Fitting a nanobody to a TonB domain

How can one loop satisfy both the backbone of a strand and the mixed greasy and charged surface beside it? That is the problem posed by this site on the TonB C-terminal domain-containing protein of Rubricoccus marinus. All structures and binding outcomes here come from computation, not measurement.

Target: MAPVDPRDQPLADWNAVADSVGYPELARRARIEATVPATVRLDARGRAARVEVSSASAIHVMLRDAAEDGLKSAVYEPAQRGTNPFAGDVDVVVIFRSRLCGTPVRF

Starting nanobody: QVKLEESGGGSVQTGGSLRLTCAASGRTSGIDAMGWFRQAPGKEREFVSGIDLGIGIAGYADSVKGRFTISRDNAKNTVDLQMNSLKPEDTAIYYCAAIVTTDNDGAEVRVYYWGQGTQVTVSS

A model of the two together, with the target as the first chain:
């Protein structure tokens, strides 16, 4: 993973992006949890041209697919250099926890 | 856009000190933590230190505890990493990161914005 020019890092309404990712009900009821690292590769129009999710074996396929599908369907703002839109990548981690407690930011 | 600018990198002898600064500008209102990661040639990027911008709690990788100190200045939108007792193993490109975390009913999404990186070289 290499850093990118800050001008090439897309923006989004990240709450809206999170709303596009659903916690599958079967996984929630079974208390199946995961932390799913992903990279969203956006084209110059802000569409997710490719979403690369972690293939780690500890991540249940149901959650991996939910993260991938949600990130692909979300709406993003394309990266900009001046007034010109550019393709760019954004690193995200999707976290599925069956129970939330007030939690400080984890690094 | 979110812009992160690192400064303070350079070359130093073993046992020396450096202070890195990262300044955030642009659309910063959603950032709830900032920190530092590093990547040596041929290695994966690793966490070094981070700080919660609201409550000020800091975290450190075991390899740097006691030698590195992170601090924030919310008025300047900056974080500093004071690096003391530097070792050749600390040689890496150091990247500032800004973290945006969502809080909703579905899945939590944590987003990492990166700086360009600044080289730190520690010679023996």
């Amino acid at each position: 993973m290499a850093p990118v020019d800050p001008r090439d890092q897309p923006l989004a309404d990240w709450n809206a992006v999170a709303d596009s990712v659903g916690y599958p009900e079967l996984a929630r009821r079974a208390r199946i949890e995961a932390t799913v690292p992903a990279t969203v590769r956006l084209d110059a129009r802000g569409r997710a041209a490719r979403v690369e999710v972690s293939s780690a074996s500890a991540i249940h396929v149901m959650l991996r697919d939910a993260a991938e599908d949600g990130l692909k369907s979300a709406v993003y703002e394309p990266a900009q250099r001046g007034t010109n839109p550019f393709a760019g990548d954004v690193d995200v981690v999707v976290i599925f926890r069956s129970r939330l407690c007030g939690t400080p930011v984890r690094f | 856009q979110v812009k992160l600018e690192e400064s303070g990198g350079g070359s130093v002898q073993t046992g020396g000190s450096l202070r890195l600064t990262c300044a955030a500008s642009g659309r910063t209102s959603g950032i709830d933590a900032m920190g530092w990661f590093r990547q040596a040639p041929g290695k994966e990027r690793e966490f070094v230190s981070g700080i919660d911008l609201g409550i000020g709690i800091a975290g450190y990788a075991d390899s740097v505890k006691g030698r590195f100190t992170i601090s924030r200045d919310n008025a300047k939108n900056t974080v500093d990493l004071q690096m003391n007792s530097l070792k050749p193993e600390d040689t890496a490109i150091y990247y500032c990161a800004a973290i945006v975390t969502t809080d909703n009913d579905g899945a939590e999404v944590r987003v990492y914005y990166w700086g360009q990186g600044t080289q730190v070289t520690v010679s023996s």

Numbering runs sequentially along each chain, without an antibody scheme. Initially, the binder's CDR3 loop pairs with the target's strand at Asp91, Val93 and Ile95 and rests against the helix bearing Trp14 and Ala18. Each mutant is built on, and compared with, the best design so far, called the template. All changes are in the binder.

1. How does the mutant with p.Asn104Arg and p.Val109Ile compare with the template in affinity? It is predicted to outperform it. Both CDR3 positions originally touch the target's Ala18. Arg104 adds the target's Asn15 and a salt bridge to Asp19, while the longer Ile109 also reaches the target's Val17 and Val92. Charge pairing and fuller hydrophobic packing may both help. This mutant becomes the template.

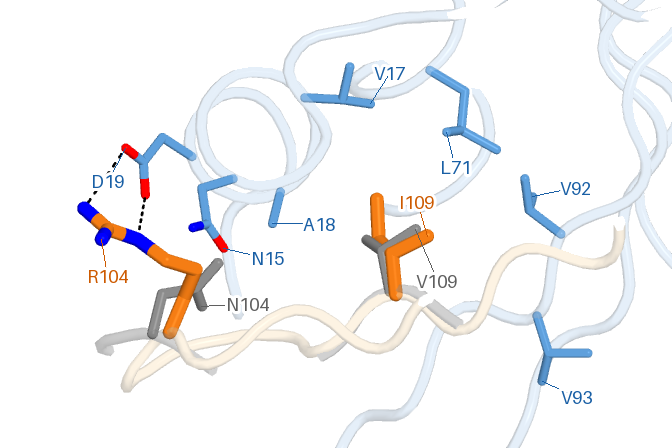
Changes p.Val109Ile and p.Asn104Arg, with old side chains gray, new ones orange, and target residues including Val17, Ala18 and Asp19 blue. Here and below, any dashes link polar atoms that lie close in one sampled model; the discussion ignores those that don't recur across predictions.

2. Do p.Gly50Met, p.Val111Met and p.Tyr112Asp weaken the interaction? Yes, severely, by prediction. In the template, CDR2's Gly50 grazes the target's Phe107, Val111 sits against its Trp14 and Val92, and Tyr112 shares a backbone hydrogen bond with its Asp91. The mutant cannot be placed reliably, so crowding by methionine and repulsion between aspartates are only guesses.

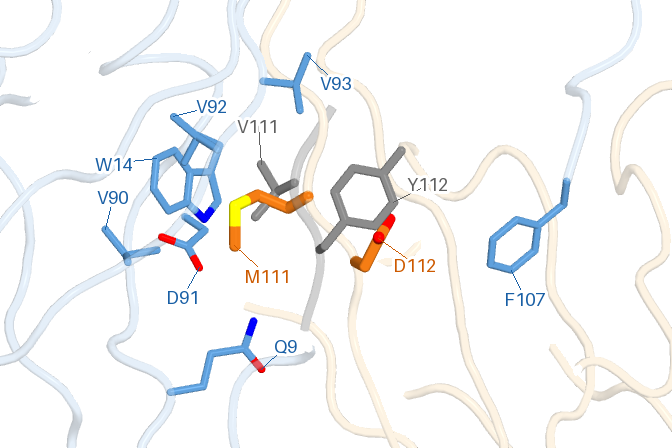
Changes p.Val111Met and p.Tyr112Asp near the target's Trp14, Asp91 and Val92.

3. With p.Gly50Asn and p.Glu108Ser, which way does binding move? Downward, in the model. Asn50 gains packing against the target's Phe107. Ser108 keeps the backbone bond to the target's Ile95 but cannot replace glutamate's salt bridge to Arg97. The binder's Tyr112 and Trp114 also lose their hydrogen bonds to the target's Asp91, suggesting a looser strand pairing.

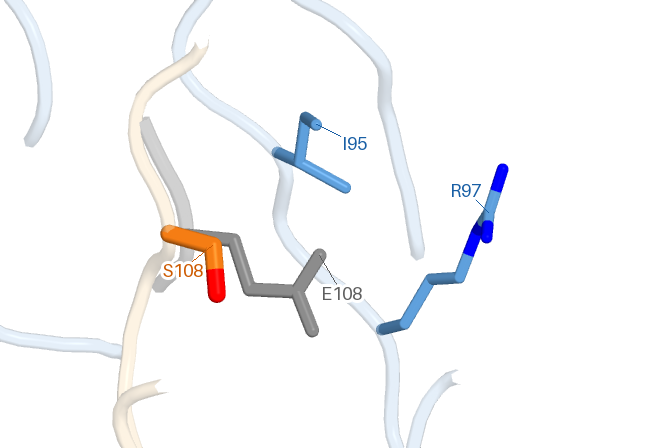
Change p.Glu108Ser beside the target's Ile95 and Arg97.

4. Would you keep or drop the mutant with p.Gly59Ile, p.Arg104Asp and p.Ile109Asp? Drop it; predicted binding suffers badly. CDR2's Gly59 only brushes the target's Phe107, and no dependable pose emerges for the mutant. Plausibly, Asp104 repels the target's Asp19, which arginine paired with, while Asp109 forces a charge into the greasy patch that isoleucine filled.

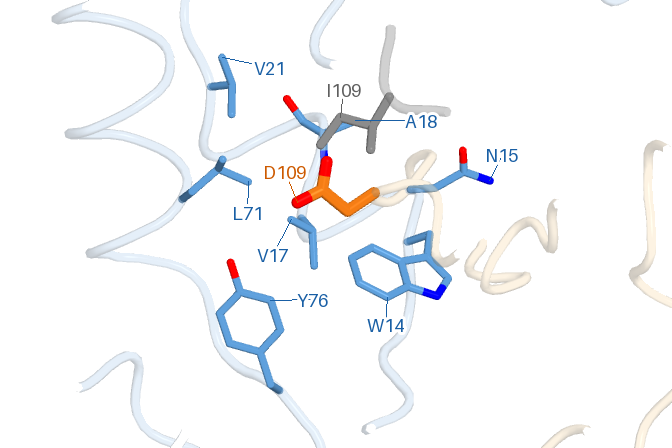
Change p.Ile109Asp, laid onto the earlier design's pose, near the target's Trp14, Val17 and Ala18.

5. If the template acquires p.Ile57Ala and p.Tyr113Phe, where is binding expected to go? Downward. Position 57 in CDR2 loses its faint contact with the target's Phe107. Tyr113 packs against the target's Gln9, Leu11 and Trp14 and hydrogen-bonds to Trp14 and the Pro10 backbone; phenylalanine keeps only Gln9. The pose shifts, and the binder's Arg27 loses its salt bridge to the target's Glu77. The missing hydroxyl may have been an anchor.

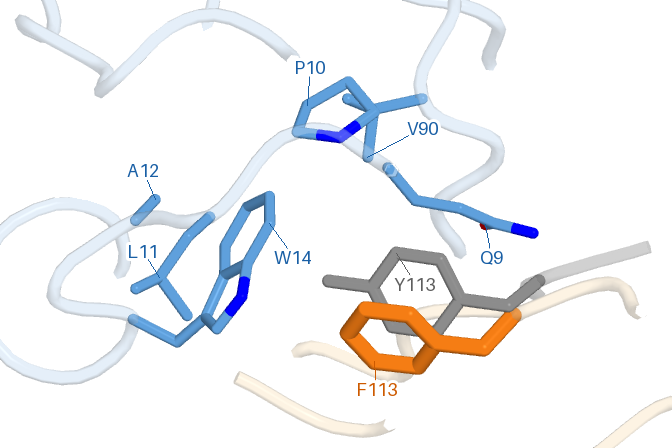
Change p.Tyr113Phe among the target's Gln9, Pro10, Leu11 and Trp14.

6. How is binding affected by p.Thr101Ile, p.Thr102Val and p.Val111Ala? Positively, the model predicts. Ile101 newly grazes the target's Arg106. Val102 and Ala111 both stay on the target's Trp14, but the first gives up Asn15 and Ala18, and the second Val92. Meanwhile the backbones of the binder's Asp105 and Gly106 gain hydrogen bonds to the target's Arg28 and Arg97, respectively. The loop perhaps settles better as a whole. All three changes enter the template.

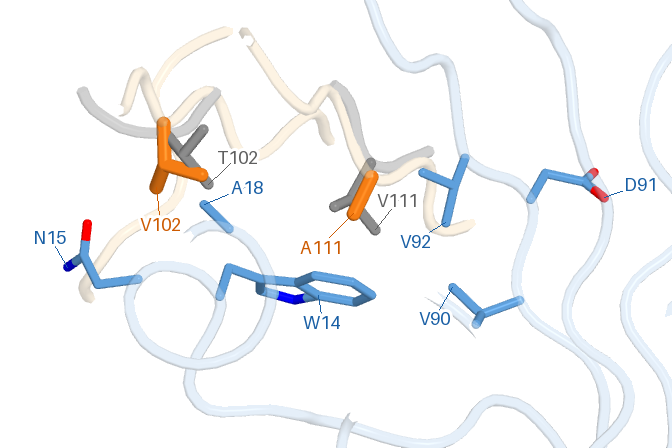
Changes p.Thr102Val and p.Val111Ala around the target's Trp14, Asn15 and Val92.

7. How does the mutant with p.Ala58Ser and p.Tyr112Ala measure up? Its predicted affinity falls far short of the template's. CDR2 position 58 loses only a glancing contact with the target's Phe107. Ala112 preserves the backbone bond to the target's Asp91, but tyrosine's packing across Asp91, Val93 and Phe107 disappears. Backbone pairing seemingly needs a side chain covering it here.

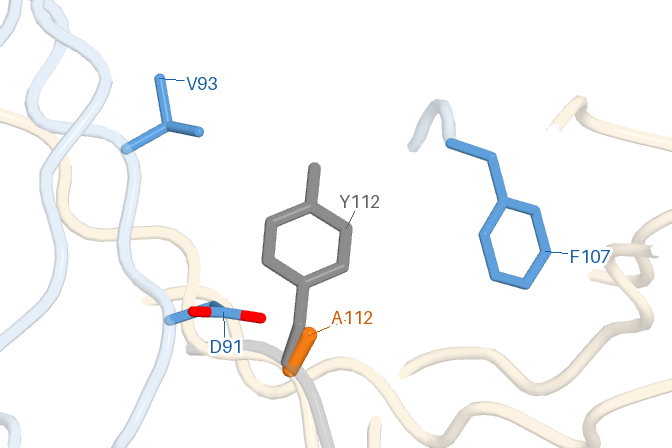
Change p.Tyr112Ala facing the target's Asp91, Val93 and Phe107.

8. Do p.Ile57Asp, p.Arg110Tyr and p.Tyr112Ile weaken the interaction? Yes, in the prediction. Asp57 abandons isoleucine's contact with the target's Val105. Tyr110 removes a positive charge near the target's Arg97 and Arg106, but stops packing on Arg106. Ile112 touches the target's Asp91 without reaching Val93 or Phe107. Both strand positions keep their backbone bonds, so lost packing may outweigh any relief from repulsion.

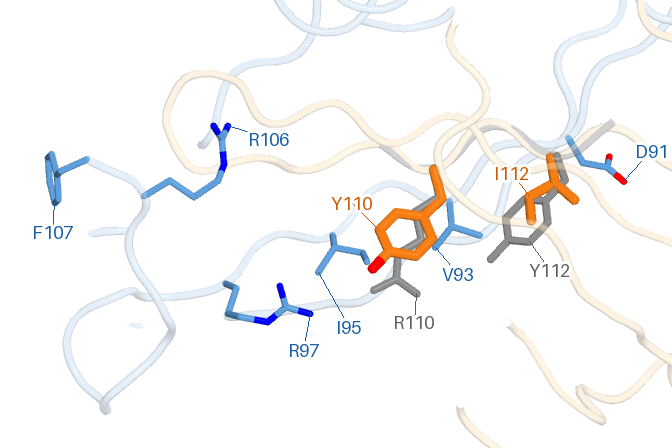
Changes p.Arg110Tyr and p.Tyr112Ile near the target's Val93, Ile95, Arg106 and Phe107.

9. In which direction do p.Ile57Tyr, p.Ile99Leu and p.Tyr112Phe take binding? Downward, as computed. Position 57 trades the target's Val105 for Pro104. Leu99, in CDR3, meets the target's Phe107 as isoleucine does, and Phe112 keeps all the contacts of tyrosine. With so much preserved, the contacts do not explain the decline.

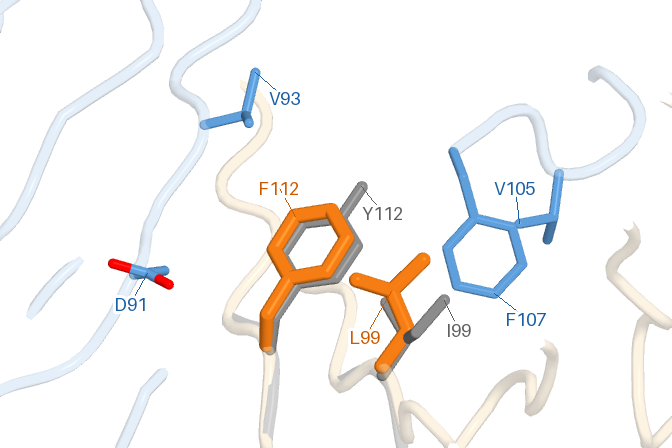
Changes p.Tyr112Phe and p.Ile99Leu near the target's Val93, Val105 and Phe107.

10. Would you keep or drop the mutant with p.Ala58Thr and p.Arg110Leu? Either way; predicted binding hardly shifts, and the template stays. Thr58 skims the target's Phe107 just as alanine does. Leu110 retains the backbone bond to the target's Val93 and the packing on Arg106, while shedding both the Ile95 contact and the charge near the target's arginines. Those effects may cancel.

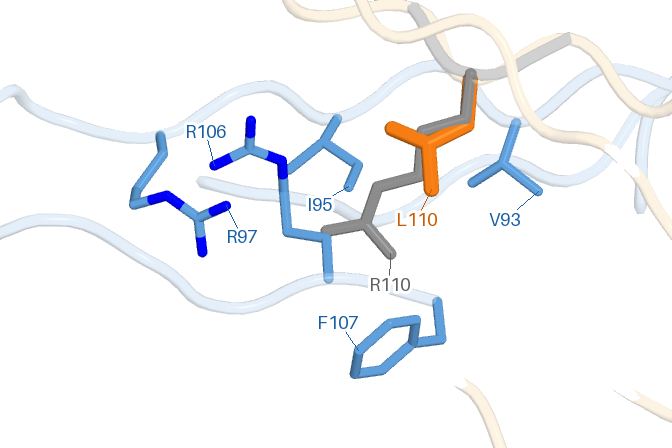
Change p.Arg110Leu near the target's Ile95, Arg97 and Arg106.

11. Suppose the template takes on p.Arg27Lys and p.Tyr113Ser: where would binding move? Downward, the model suggests. Although still positive, Lys27 in CDR1 holds neither arginine's salt bridge to the target's Glu77 nor its contact with Leu11. Ser113 merely brushes the target's Gln9, its hydroxyl apparently too close to the backbone to replace tyrosine's. A new salt bridge from the binder's Asp52 to the target's Arg106 does not compensate.

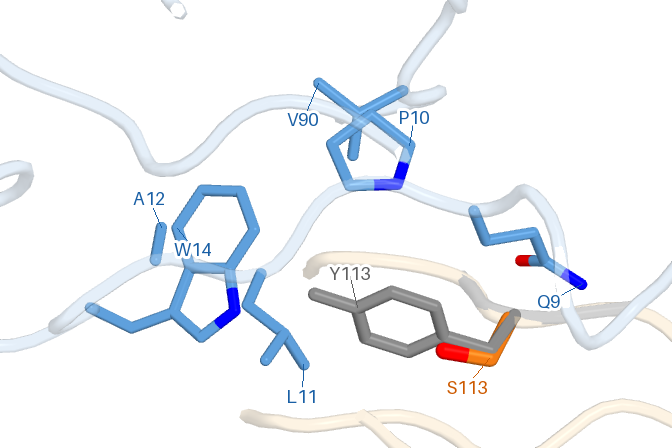
Change p.Tyr113Ser near the target's Gln9, Pro10, Leu11 and Trp14.

12. What do p.Asp52Ile and p.Ile99Ser do to binding? The predicted effect is negative. In CDR2, position 52 switches from the target's Val105 to Phe107, while the small, polar Ser99 lets go of that same ring. One hydrophobic contact may not substitute for the other, though either change could be responsible.

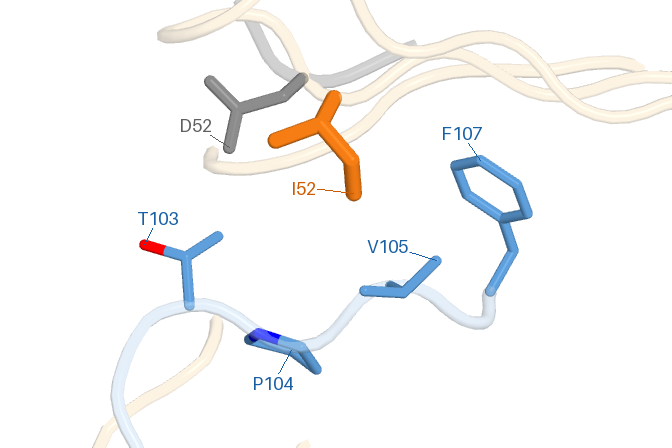
Change p.Asp52Ile beside the target's Val105 and Phe107.

13. How does the mutant with p.Ala33Leu and p.Ala107Val compare in affinity? It is predicted to beat the template. Leu33, in CDR1, keeps alanine's contact with the target's Phe107, though the binder's Ile99 loses its own. At CDR3 position 107, alanine touches only the target's Phe96, whereas valine also reaches Val21, Gly22 and Tyr23. Filling this largely hydrophobic niche is a plausible source of the gain. Both changes join the template.

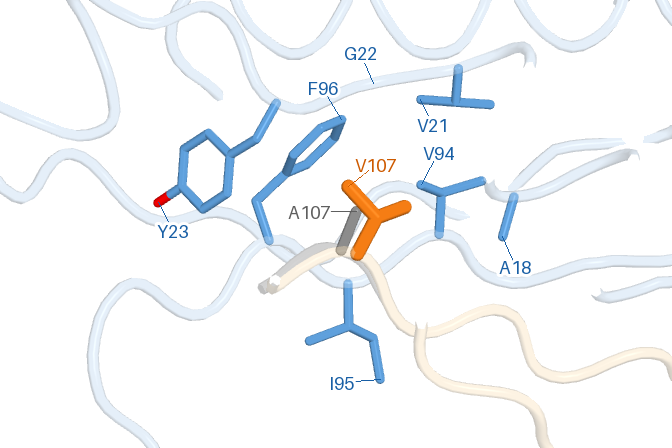
Change p.Ala107Val among the target's Val21, Gly22, Tyr23 and Phe96.

14. Do p.Asp52Asn and p.Arg104Met weaken the interaction? Yes, according to the model. Position 52 is marginal before and after, grazing the target's Val105 and losing a faint touch on Phe107. Met104 lies along the target's Asn15, Ala18 and Asp19 like arginine, but forms no salt bridge. This suggests that charge matters here as well as length.

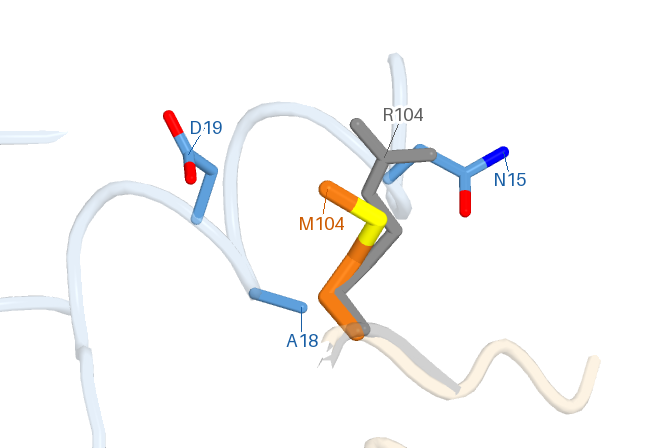
Change p.Arg104Met against the target's Asn15, Ala18 and Asp19.

15. Which way does binding go with p.Val100Gln, p.Arg110Lys and p.Tyr113Pro? Steeply downward, by prediction. Gln100, in CDR3, keeps valine's packing on the target's Trp14 and adds a hydrogen bond. Lys110 preserves arginine's hydrogen bonds but no longer packs on the target's Arg106. Pro113 touches only the target's Gln9, forfeiting Leu11, Val90 and both of tyrosine's hydrogen bonds. That loss, with proline's rigid backbone, is the likeliest cause.

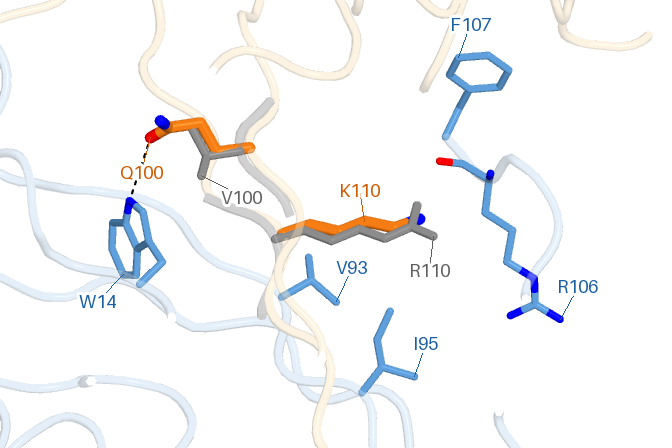
Changes p.Arg110Lys and p.Val100Gln near the target's Trp14, Ile95 and Arg106.

16. Would you keep or drop the mutant with p.Tyr112Met and p.Tyr113Lys? Drop it; modelled binding suffers greatly. Met112 stays on the target's Asp91 but misses Val93, and Lys113 finds no lasting partner. In the adjoining framework, Trp114 loses its backbone bond to the target's Gln9, and Gln116 leaves the target's Pro6. Flexible chains seem poor replacements for these two rings.

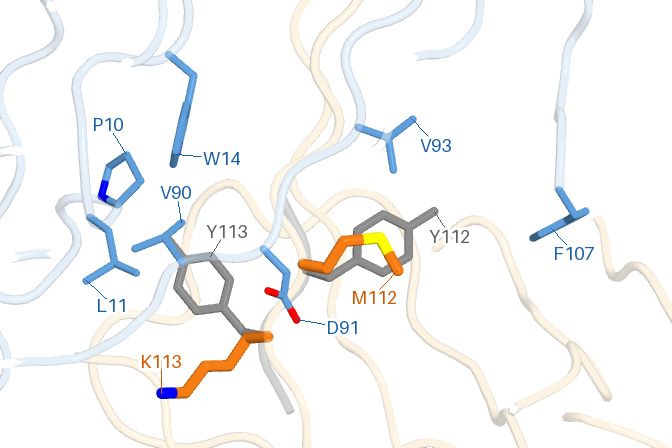
Changes p.Tyr112Met and p.Tyr113Lys near the target's Leu11, Trp14, Asp91 and Val93.

17. If the template acquires p.Arg110Ile and p.Ala111Val, where is binding expected to go? Downward. Ile110 keeps its hold on the target's Val93 and Ile95 but loses the packing and hydrogen bond at Arg106. Val111 regains the target's Val92, yet the binder's Val100 and Ile109 come off the target's Trp14. The extra bulk may displace its neighbors, although the lost arginine could matter equally.

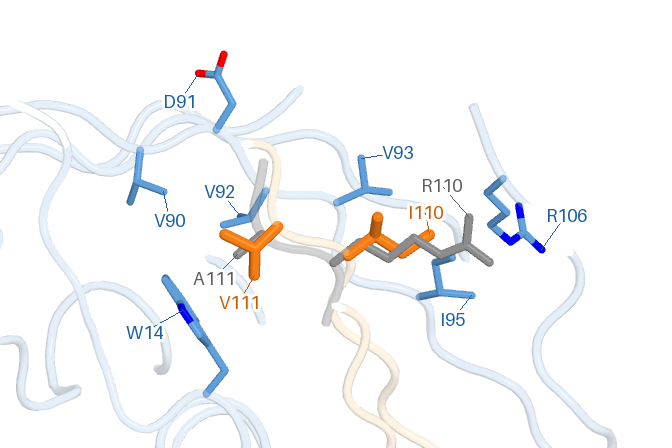
Changes p.Arg110Ile and p.Ala111Val near the target's Trp14, Val92 and Arg106.

The best design overall is mutant 13, which carries p.Ala33Leu, p.Thr101Ile, p.Thr102Val, p.Asn104Arg, p.Ala107Val, p.Val109Ile and p.Val111Ala. It is predicted to bind far better than the starting nanobody, with a confidently modelled interface.

Final nanobody: QVKLEESGGGSVQTGGSLRLTCAASGRTSGIDLMGWFRQAPGKEREFVSGIDLGIGIAGYADSVKGRFTISRDNAKNTVDLQMNSLKPEDTAIYYCAAIVIVDRDGVEIRAYYWGQGTQVTVSS

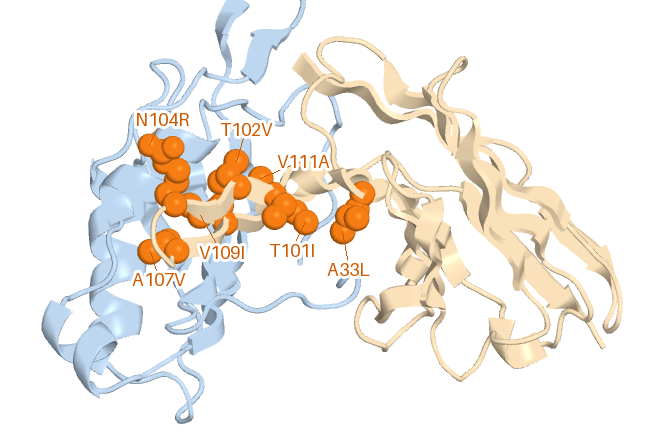
The final complex, with the target pale blue, the binder pale orange, and side chains that differ from the start as orange spheres.

What does this target want from a binder? Every mutant combines changes, so preferences at single positions are inferences. The predictions favor a CDR3 whose backbone at 108, 110 and 112 pairs with the target's Ile95, Val93 and Asp91. They favor tyrosine at 112, covering that strand, and at 113, where ring and hydroxyl engage the target's Pro10, Leu11 and Trp14. Moderate hydrophobic side chains suit 107 and 109, with valines at 100 and 102 and a small alanine at 111 around the target's Trp14. Leu33 and framework Phe47 cover the target's Phe107.

The favored charges are the binder's Arg104, Glu108 and Arg27, facing the target's Asp19, Arg97 and Glu77, respectively. Position 110 tolerates leucine as well as arginine, both of which pack on the target's Arg106. The predictions argue against replacing either tyrosine, breaking those salt bridges or putting an acid at 104 or 109, and they show no gain from any mutant that alters CDR2.